# Nanobody design against a Post-SET domain-containing protein

The target is a Post-SET domain-containing protein from Actinomycetota.

Target sequence: MNAELVRIATTEAIFRNVNERIAESAQRFDADEAEFVCECGDRSCTHRLETPLDDYERVRAKPTRFLLAPGHEDGAIEKVVEQRGRFQVVEKFERTVVATVRSLNPRKPKPA

Starting nanobody, numbered sequentially rather than by an antibody scheme: EVQLVESGGGLVQAGGSLRLSCVASGITLENNFNAWYRQPPGNERDWVATIYKTIKEYADSVKGRFTVSRDNAKNTLYLQMNSLEPEDTATYYCWDALNNIWGQGTLVTVSS

Backbone model:
Amino acid sequence: MNAELVRIATTEAIFRNVNERIAESAQRFDADEAEFVCECGDRSCTHRLETPLDDYERVRAKPTRFLLAPGHEDGAIEKVVEQRGRFQVVEKFERTVVATVRSLNPRKPKPA
Amino acid sequence: EVQLVESGGGLVQAGGSLRLSCVASGITLENNFNAWYRQPPGNERDWVATIYKTIKEYADSVKGRFTVSRDNAKNTLYLQMNSLEPEDTATYYCWDALNNIWGQGTLVTVSS
């Protein structure tokens, strides 16, 4: 197992958890969009992405899809599946990364 | 009102130690993604350390010398800086990712 890939995937999963809390807050205030964090594997990234909540929820419907700033993708682990100007959606394909982000998905262990 | 306030910076000789504090008000830091950054004079802001739940990560240049921690009872983020070098001279900032809040910074000057 490649420890660097696990570390990268863990960083992305942590940013996903932050975005889940941002989405929860935006829904409580009936907002149509929110400023999400870029979910790339760069621990130093502080980019914010203004994204409609409907688009965010579509990304979260698949545990291997992540919301990134344009150009922040790593072609060795993911491919761009949607570009929307201010943000893009990627899908993880590298086996270690896929396994790690699936295991850390905040939406699966509790809800039936 | 939400704010982060750093303190503890100052002038210190090489080899010395400083402990920086970042006190939060208006938000609770417990279990949040928090980070320290620094901006050396005339340079870009660089990532220093991150704390998220029990996970702590460090930039290679500070690993083994700096320690990030959080006291949830005091709602305060800390950066313990040991074995300081002149290259550590910078303004140090704390960041809360969830709320996208930065402190105003505290200056650390390390003399040779």
């Amino acid at each position: 197992m490649n420890a660097e890939l696990v570390r990268i995937a863990t960083t992305e999963a942590i940013f996903r958890n932050v975005n889940e809390r941002i989405a929860e807050s935006a829904q409580r205030f009936d907002a149509d969009e929110a400023e999400f964090v870029c979910e790339c594997g760069d621990r130093s990234c502080t980019h914010r992405l203004e994204t409609p909540l409907d688009d965010y929820e579509r990304v979260r419907a698949k545990p291997t899809r992540f919301l990134l700033a344009p150009g922040h993708e790593d072609g060795a682990i993911e491919k761009v599946v949607e570009q929307r100007g201010r943000f893009q959606v990627v899908e993880k394909f590298e086996r270690t990364v896929v396994a790690t982000v699936r295991s850390l998905n905040p939406r699966k262990p509790k809800p039936a | 009102e939400v704010q982060l306030v750093e303190s503890g910076g100052g002038l210190v000789q090489a080899g010395g130690s400083l402990r920086l504090s970042c006190v939060a008000s208006g938000i609770t830091l417990e279990n949040n993604f928090n980070a320290w950054y620094r901006q050396p004079p005339g340079n870009e802001r660089d990532w220093v350390a991150t704390i998220y739940k029990t996970i702590k990560e460090y930039a290679d240049s500070v690993k083994g010398r700096f320690t990030v921690s959080r006291d949830n009872a005091k709602n305060t983020l800390y950066l313990q800086m040991n074995s300081l070098e002149p290259e550590d001279t910078a303004t140090y900032y704390c960041w809360d990712a969830l709320n996208n809040i930065w402190g105003q910074g505290t200056l650390v000057t390390v003399s040779s």

Every structure and binding outcome described here is a computational prediction, not a measurement.

## A97K/N99F

If A97K/N99F is introduced into the starting binder, the predicted result is a large improvement in binding. Both positions are in CDR3. Ala97 offers only a backbone hydrogen bond to target Arg48. Lys97 keeps it, lies against target Phe15 and Val37, and hydrogen-bonds to the backbone of target Cys45. Lysine plausibly suits this spot because its hydrocarbon stem can cover nonpolar residues while its amine reaches a polar partner.

Binder Leu98 also gains contact with target Val18 and a backbone hydrogen bond to Arg48. Position 99 has no steady contact as either Asn or Phe. The contacts point to Lys97, but the replacements are not tested separately. This variant becomes the working design.

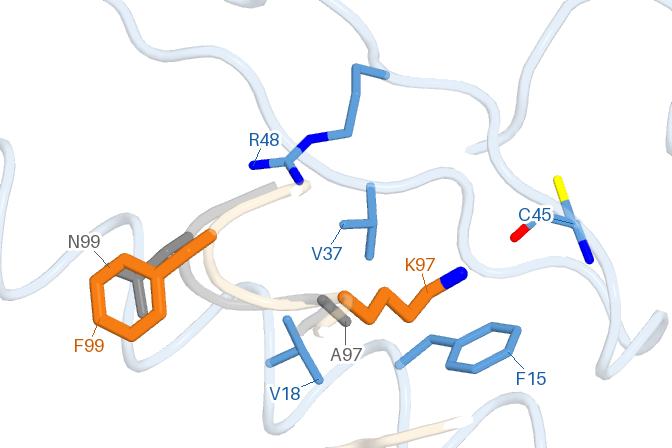
A97K/N99F with target Phe15, Val18, Val37, Cys45 and Arg48, showing old side chains in gray, new ones in orange and target residues in blue. Only one of the repeated predictions is pictured each time, with dashes for its possible hydrogen bonds; the text follows the consensus of the predictions, so the two can differ.

## T50R/N100S

Given T50R/N100S, the binder will likely bind much worse. In the working design, Thr50 in CDR2 grazes target Arg43, and Asn100 in CDR3 grazes target Arg48. The variant cannot be placed reliably on the target, so its contacts are unknown. A bulky, positive Arg50 might crowd or repel Arg43, though Ser100 could also contribute. Neither replacement is kept.

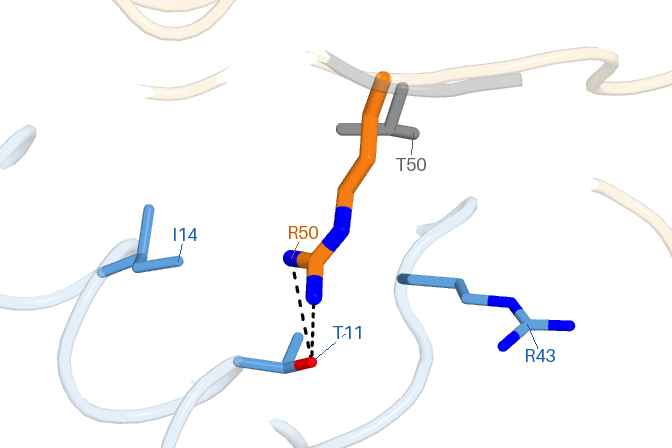
T50R with target Thr11, Ile14 and Arg43.

## N32D/N34L

The CDR1 pair N32D/N34L makes the binder bind better in the prediction. Asn32 hydrogen-bonds to Arg21 on the target helix, and Asp32 turns that into a salt bridge. Aspartate is nearly the same size as asparagine, so it can add a complementary charge without needing more room. Neither Asn34 nor Leu34 holds a steady contact. The salt bridge is a plausible explanation, although an indirect effect of Leu34 is possible. Both replacements join the working design.

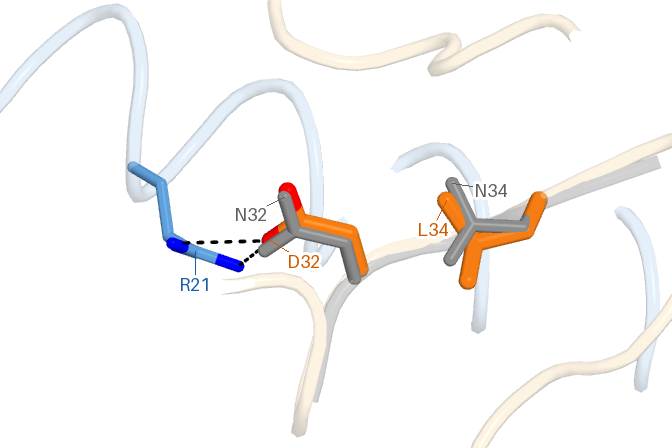
N32D/N34L with target Arg21.

## F33V/I55M

The expected effect of F33V/I55M is to weaken binding greatly. Phe33 in CDR1 rests against Ile14 and Phe15 of the target helix, whereas the smaller Val33 touches Val18 instead. In CDR2, Ile55 only brushes target Thr10 and Ile14, while Met55 settles against Ile14. The salt bridge from binder Asp32 to Arg21 disappears. Losing a broad aromatic ring may shift CDR1 along the helix, but the two replacements cannot be separated. The working design is unchanged.

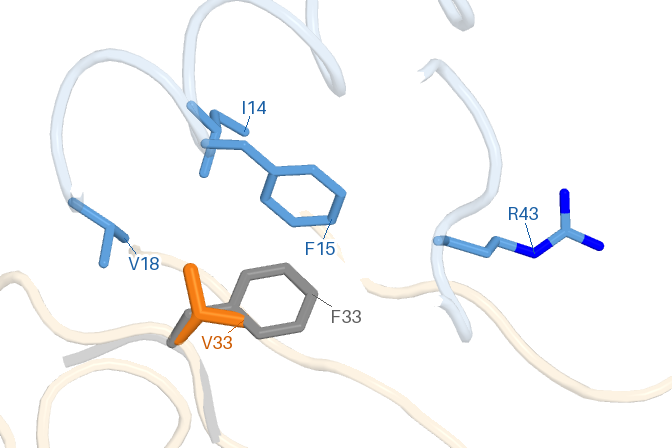
F33V with target Ile14, Phe15, Val18 and Arg43.

## D32N/K56L

With D32N/K56L, the computed verdict is a large impairment of binding. Returning binder position 32 to asparagine reduces the salt bridge with target Arg21 to a hydrogen bond. Position 56 in CDR2 has no steady target contact as Lys or Leu. The lost charge pairing is the visible change and a likely cause, though Leu56 may act indirectly. The variant is dropped.

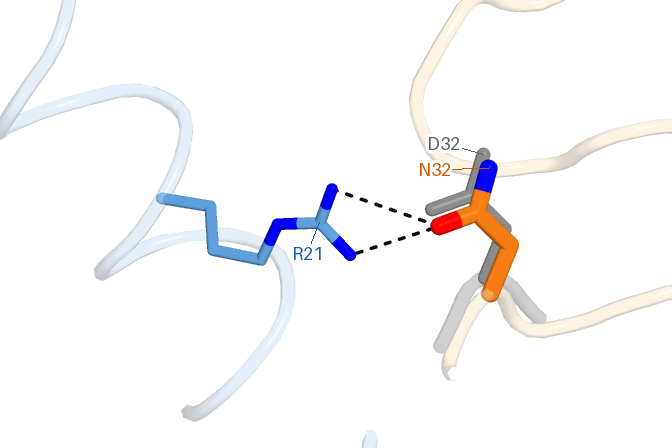
D32N with target Arg21.

## D32N/K53L

A binder carrying D32N/K53L will likely bind far worse. Asn32 again makes a hydrogen bond to target Arg21 in place of the salt bridge. Position 53 in CDR2 has no steady contact before or after, but binder Glu57 loses its contact with target Arg7. The same outcome with a different accompanying replacement adds weight to the case for Asp32 without isolating it. Neither replacement is kept.

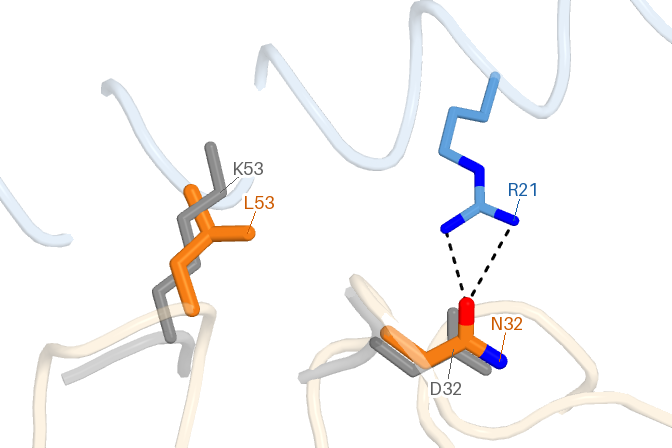
D32N/K53L with target Arg21.

## D32R

D32R alone is predicted to make the binder bind much worse. It swaps the acidic partner of target Arg21 for a longer, positively charged side chain, and the model finds no trustworthy arrangement of the complex. Repulsion between the arginines is a reasonable inference, possibly compounded by bulk. Asp32 stays.

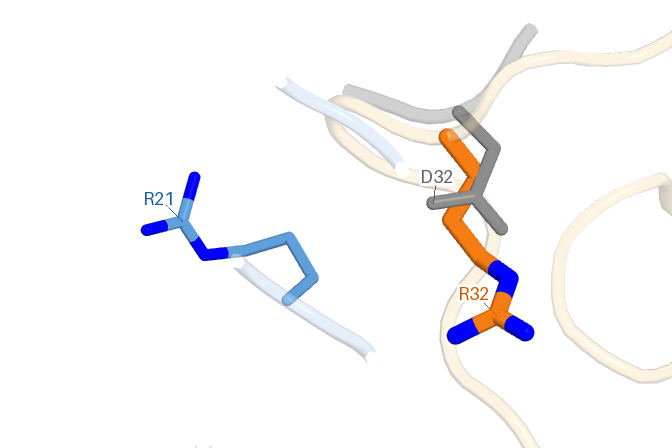
D32R with target Arg21.

## L98I

What L98I does to modelled binding is weaken it sharply. Leu98 in CDR3 nestles against Val18, Arg21 and Ile22 of the target helix, while its backbone hydrogen-bonds to Arg48 on a target strand. With Ile98, the binder's placement becomes uncertain. Isoleucine is similarly hydrophobic but branches closer to the backbone, so shape probably matters here. The working design keeps Leu98.

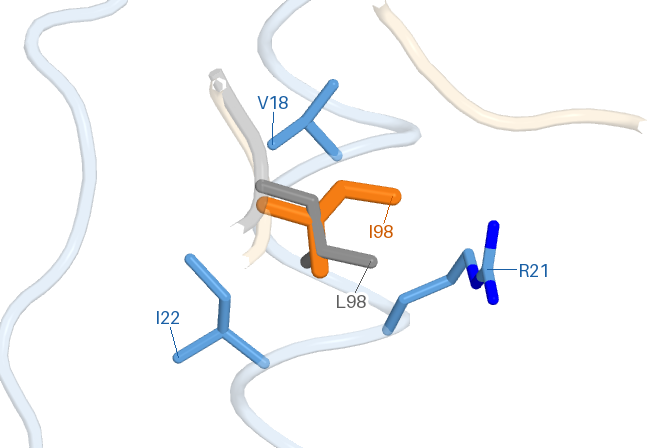
L98I with target Val18, Arg21 and Ile22.

## F33Y

If F33Y is introduced, binding is predicted to improve. Tyr33 preserves the contacts that Phe33 makes with target Ile14 and Phe15, and adds a hydrogen bond to the backbone of Arg43 in a target loop. The ring appears to serve the nonpolar helix face while the new hydroxyl reaches the loop, letting one CDR1 residue engage both. F33Y is carried into the working design.

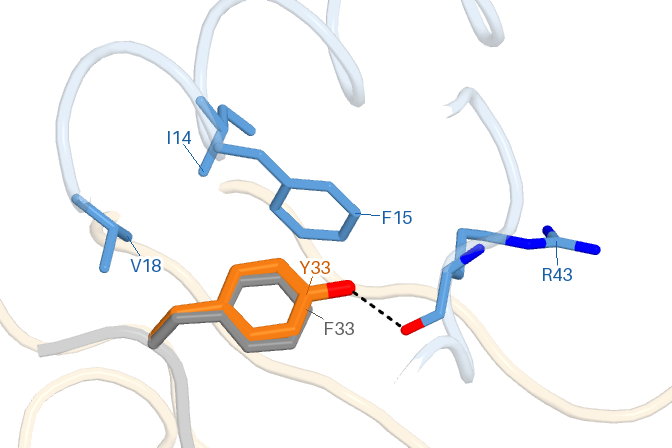
F33Y with target Ile14, Phe15, Val18 and Arg43.

## Y33D

Given Y33D, the binder will likely bind far worse. Tyr33 covers target Ile14 and Phe15 and bonds to the Arg43 backbone, but the Asp33 variant has no dependable placement. Aspartate is short and charged, probably a poor match for this nonpolar patch even with an arginine nearby. Tyr33 is retained.

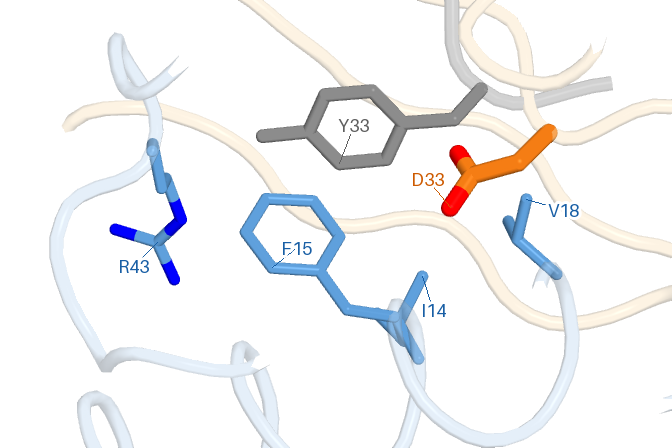
Y33D with target Ile14, Phe15, Val18 and Arg43.

## F99Q

F99Q leaves the binder's predicted binding about the same. Phe99 and Gln99 each make only glancing contact with target Arg48. Since an aromatic ring and a polar amide do about equally well, this CDR3 side chain seems peripheral. That also suggests, without proving it, that Lys97 supplies most of the gain from A97K/N99F. The working design keeps Phe99.

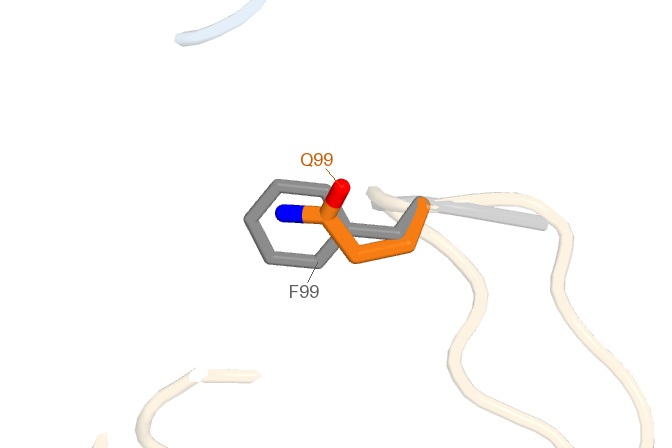
F99Q, with no target residue close enough to be drawn.

## Y52F/K97R

The computed effect of Y52F/K97R is to weaken binding greatly. Tyr52 in CDR2 leans on target Ile14 and hydrogen-bonds to target Asn17, a bond that phenylalanine's side chain cannot make. Arg97 retains the charge of Lys97, but its broad, flat tip may not fit between target Phe15, Val37 and Cys45. The predicted complex is too uncertain to show new contacts, and either replacement could be responsible. Both are discarded.

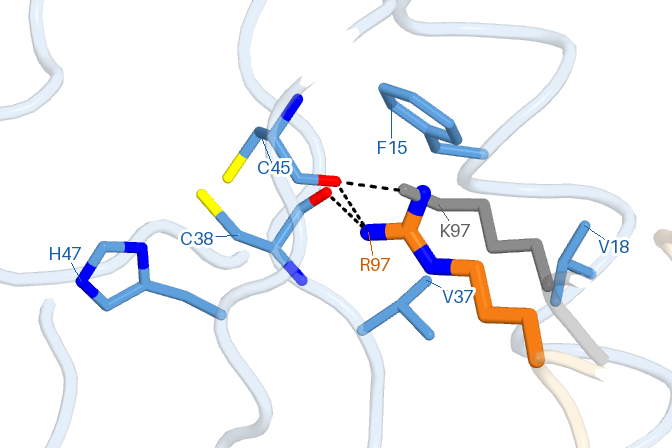
K97R with target Phe15, Val18, Val37, Cys38, Cys45 and His47.

## D32N/K97L

With D32N/K97L, the prediction is a large impairment of binding. Leu97 keeps the contacts with target Phe15 and Val37 and the backbone bond to Arg48, and it also reaches Val18. However, it loses lysine's hydrogen bond to the Cys45 backbone, while Asn32 gives up the salt bridge to target Arg21 for a hydrogen bond. The extra nonpolar contact does not appear to offset these losses. Because the other D32N variants also fare poorly, the cost of Leu97 itself is unclear. The working design is unchanged.

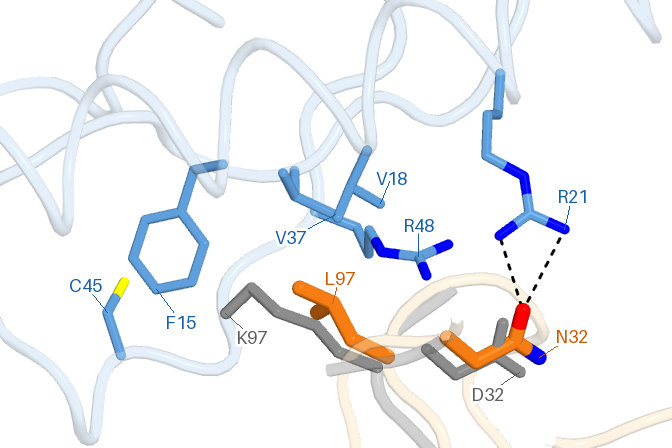
D32N/K97L with target Phe15, Val18, Arg21, Val37, Cys45 and Arg48.

## Y52N

If the binder is given Y52N, it will likely bind much worse. Tyr52 both contacts target Ile14 and bonds to Asn17, and with Asn52 no convincing complex emerges. Asparagine can form hydrogen bonds, but it probably lacks the reach and ring surface to do both jobs. Tyr52 stays.

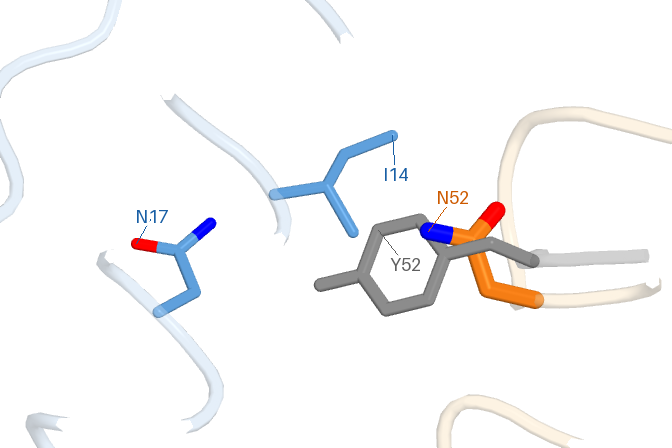
Y52N with target Ile14 and Asn17.

## L98I alongside Tyr33

L98I, now in the design containing Tyr33, makes the binder bind far worse in the prediction. This time the contacts can be read. Ile98 keeps target Arg21 and the backbone bond to Arg48, but loses Val18 and Ile22.

Binder Tyr33 picks up Val18 and loses its bond to the Arg43 backbone. The salt bridge from binder Asp32 to Arg21 and the hydrogen bond from binder Tyr52 to Asn17 also disappear. Leucine's shape therefore seems to help seat the other binding loops as well as its own. The replacement is not kept.

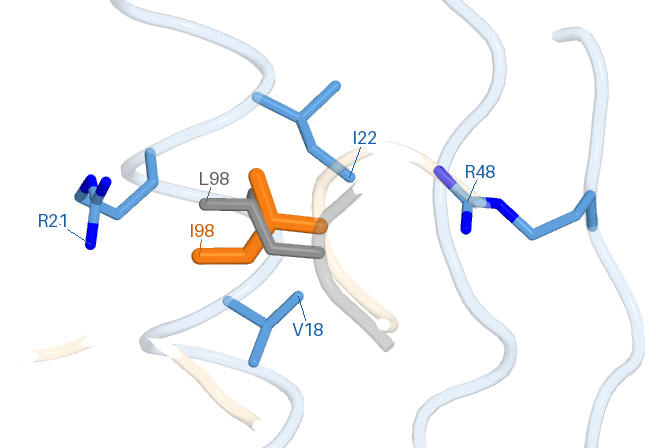
L98I with target Val18, Arg21, Ile22 and Arg48.

## D32Y

D32Y is expected to weaken binding substantially. Tyr32 lies against target Arg21 and hydrogen-bonds to it, but cannot form a salt bridge. Neighbouring binder Tyr33 also loses its bond to the target Arg43 backbone. Together with the asparagine and arginine variants, this suggests that position 32 benefits from a compact, negative side chain, and that hydrogen bonding is no substitute. Asp32 is retained.

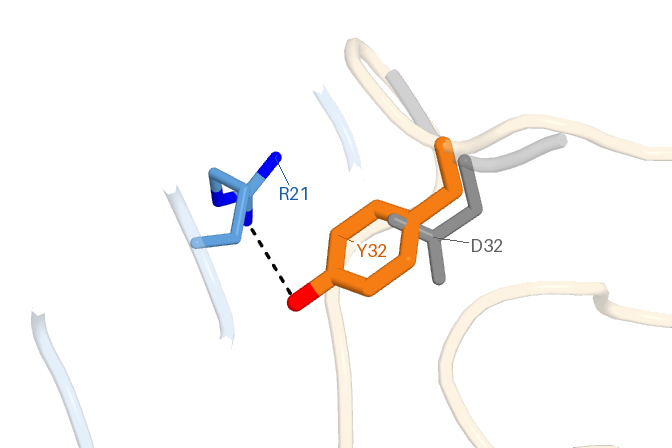
D32Y with target Arg21.

## Y33K/E57D

If Y33K/E57D is introduced, the modelled verdict is a large impairment of binding. Lys33 removes the ring that covers target Ile14 and Phe15 and brings a positive charge near Arg43. In CDR2, Glu57 lies against target Arg7 and Arg43 and forms a salt bridge with the latter, which the shorter Asp57 might not reach. The variant's position on the target is unresolved, so these explanations remain tentative and inseparable. Neither replacement is kept.

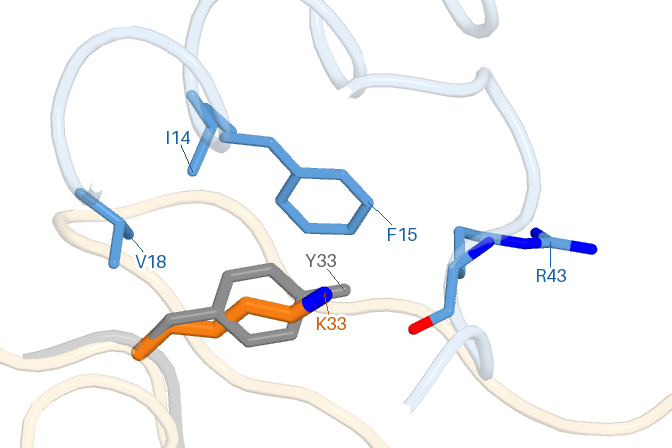
Y33K, laid onto the earlier design's pose, with target Ile14, Phe15, Val18 and Arg43.

## Final design

The best design overall is the F33Y variant, which carries N32D/F33Y/N34L/A97K/N99F. It is predicted to bind far better than the starting nanobody, and its interface is modelled with confidence.

Final sequence: EVQLVESGGGLVQAGGSLRLSCVASGITLENDYLAWYRQPPGNERDWVATIYKTIKEYADSVKGRFTVSRDNAKNTLYLQMNSLEPEDTATYYCWDKLFNIWGQGTLVTVSS

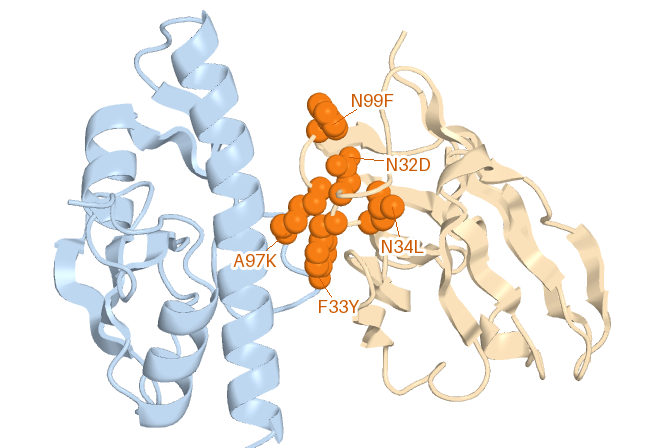
The whole final complex, with the target in pale blue, the binder in pale orange and the side chains that differ from the start as orange spheres.

## What the target wants from a binder

The predictions favor a binder that covers the nonpolar face of the target helix, from Ile14 to Ile22, and ties it to the nearby loop and strands through polar contacts. At binder position 33 they favor an aromatic ring over Ile14 and Phe15, preferably tyrosine for its bond to the Arg43 backbone. They favor aspartate at 32 opposite Arg21, tyrosine at 52 for Ile14 and Asn17, and leucine at 98 against Val18, Arg21 and Ile22.

Lysine at binder position 97, which combines nonpolar contact with a bond to the target Cys45 backbone, and glutamate at 57, paired with target Arg43, also belong to the favored design, though neither is tested alone. Binder Tyr37, Trp47 and Trp95 contact the target loop from Arg43 to Thr46 but are never varied. Position 99 accepts either phenylalanine or glutamine.

The predictions argue against neutral or positive residues at binder position 32, small or charged ones at 33, and losing the tyrosine at 52. Even a conservative swap needs caution: isoleucine at 98 preserves hydrophobicity yet disrupts modelled contacts across the interface.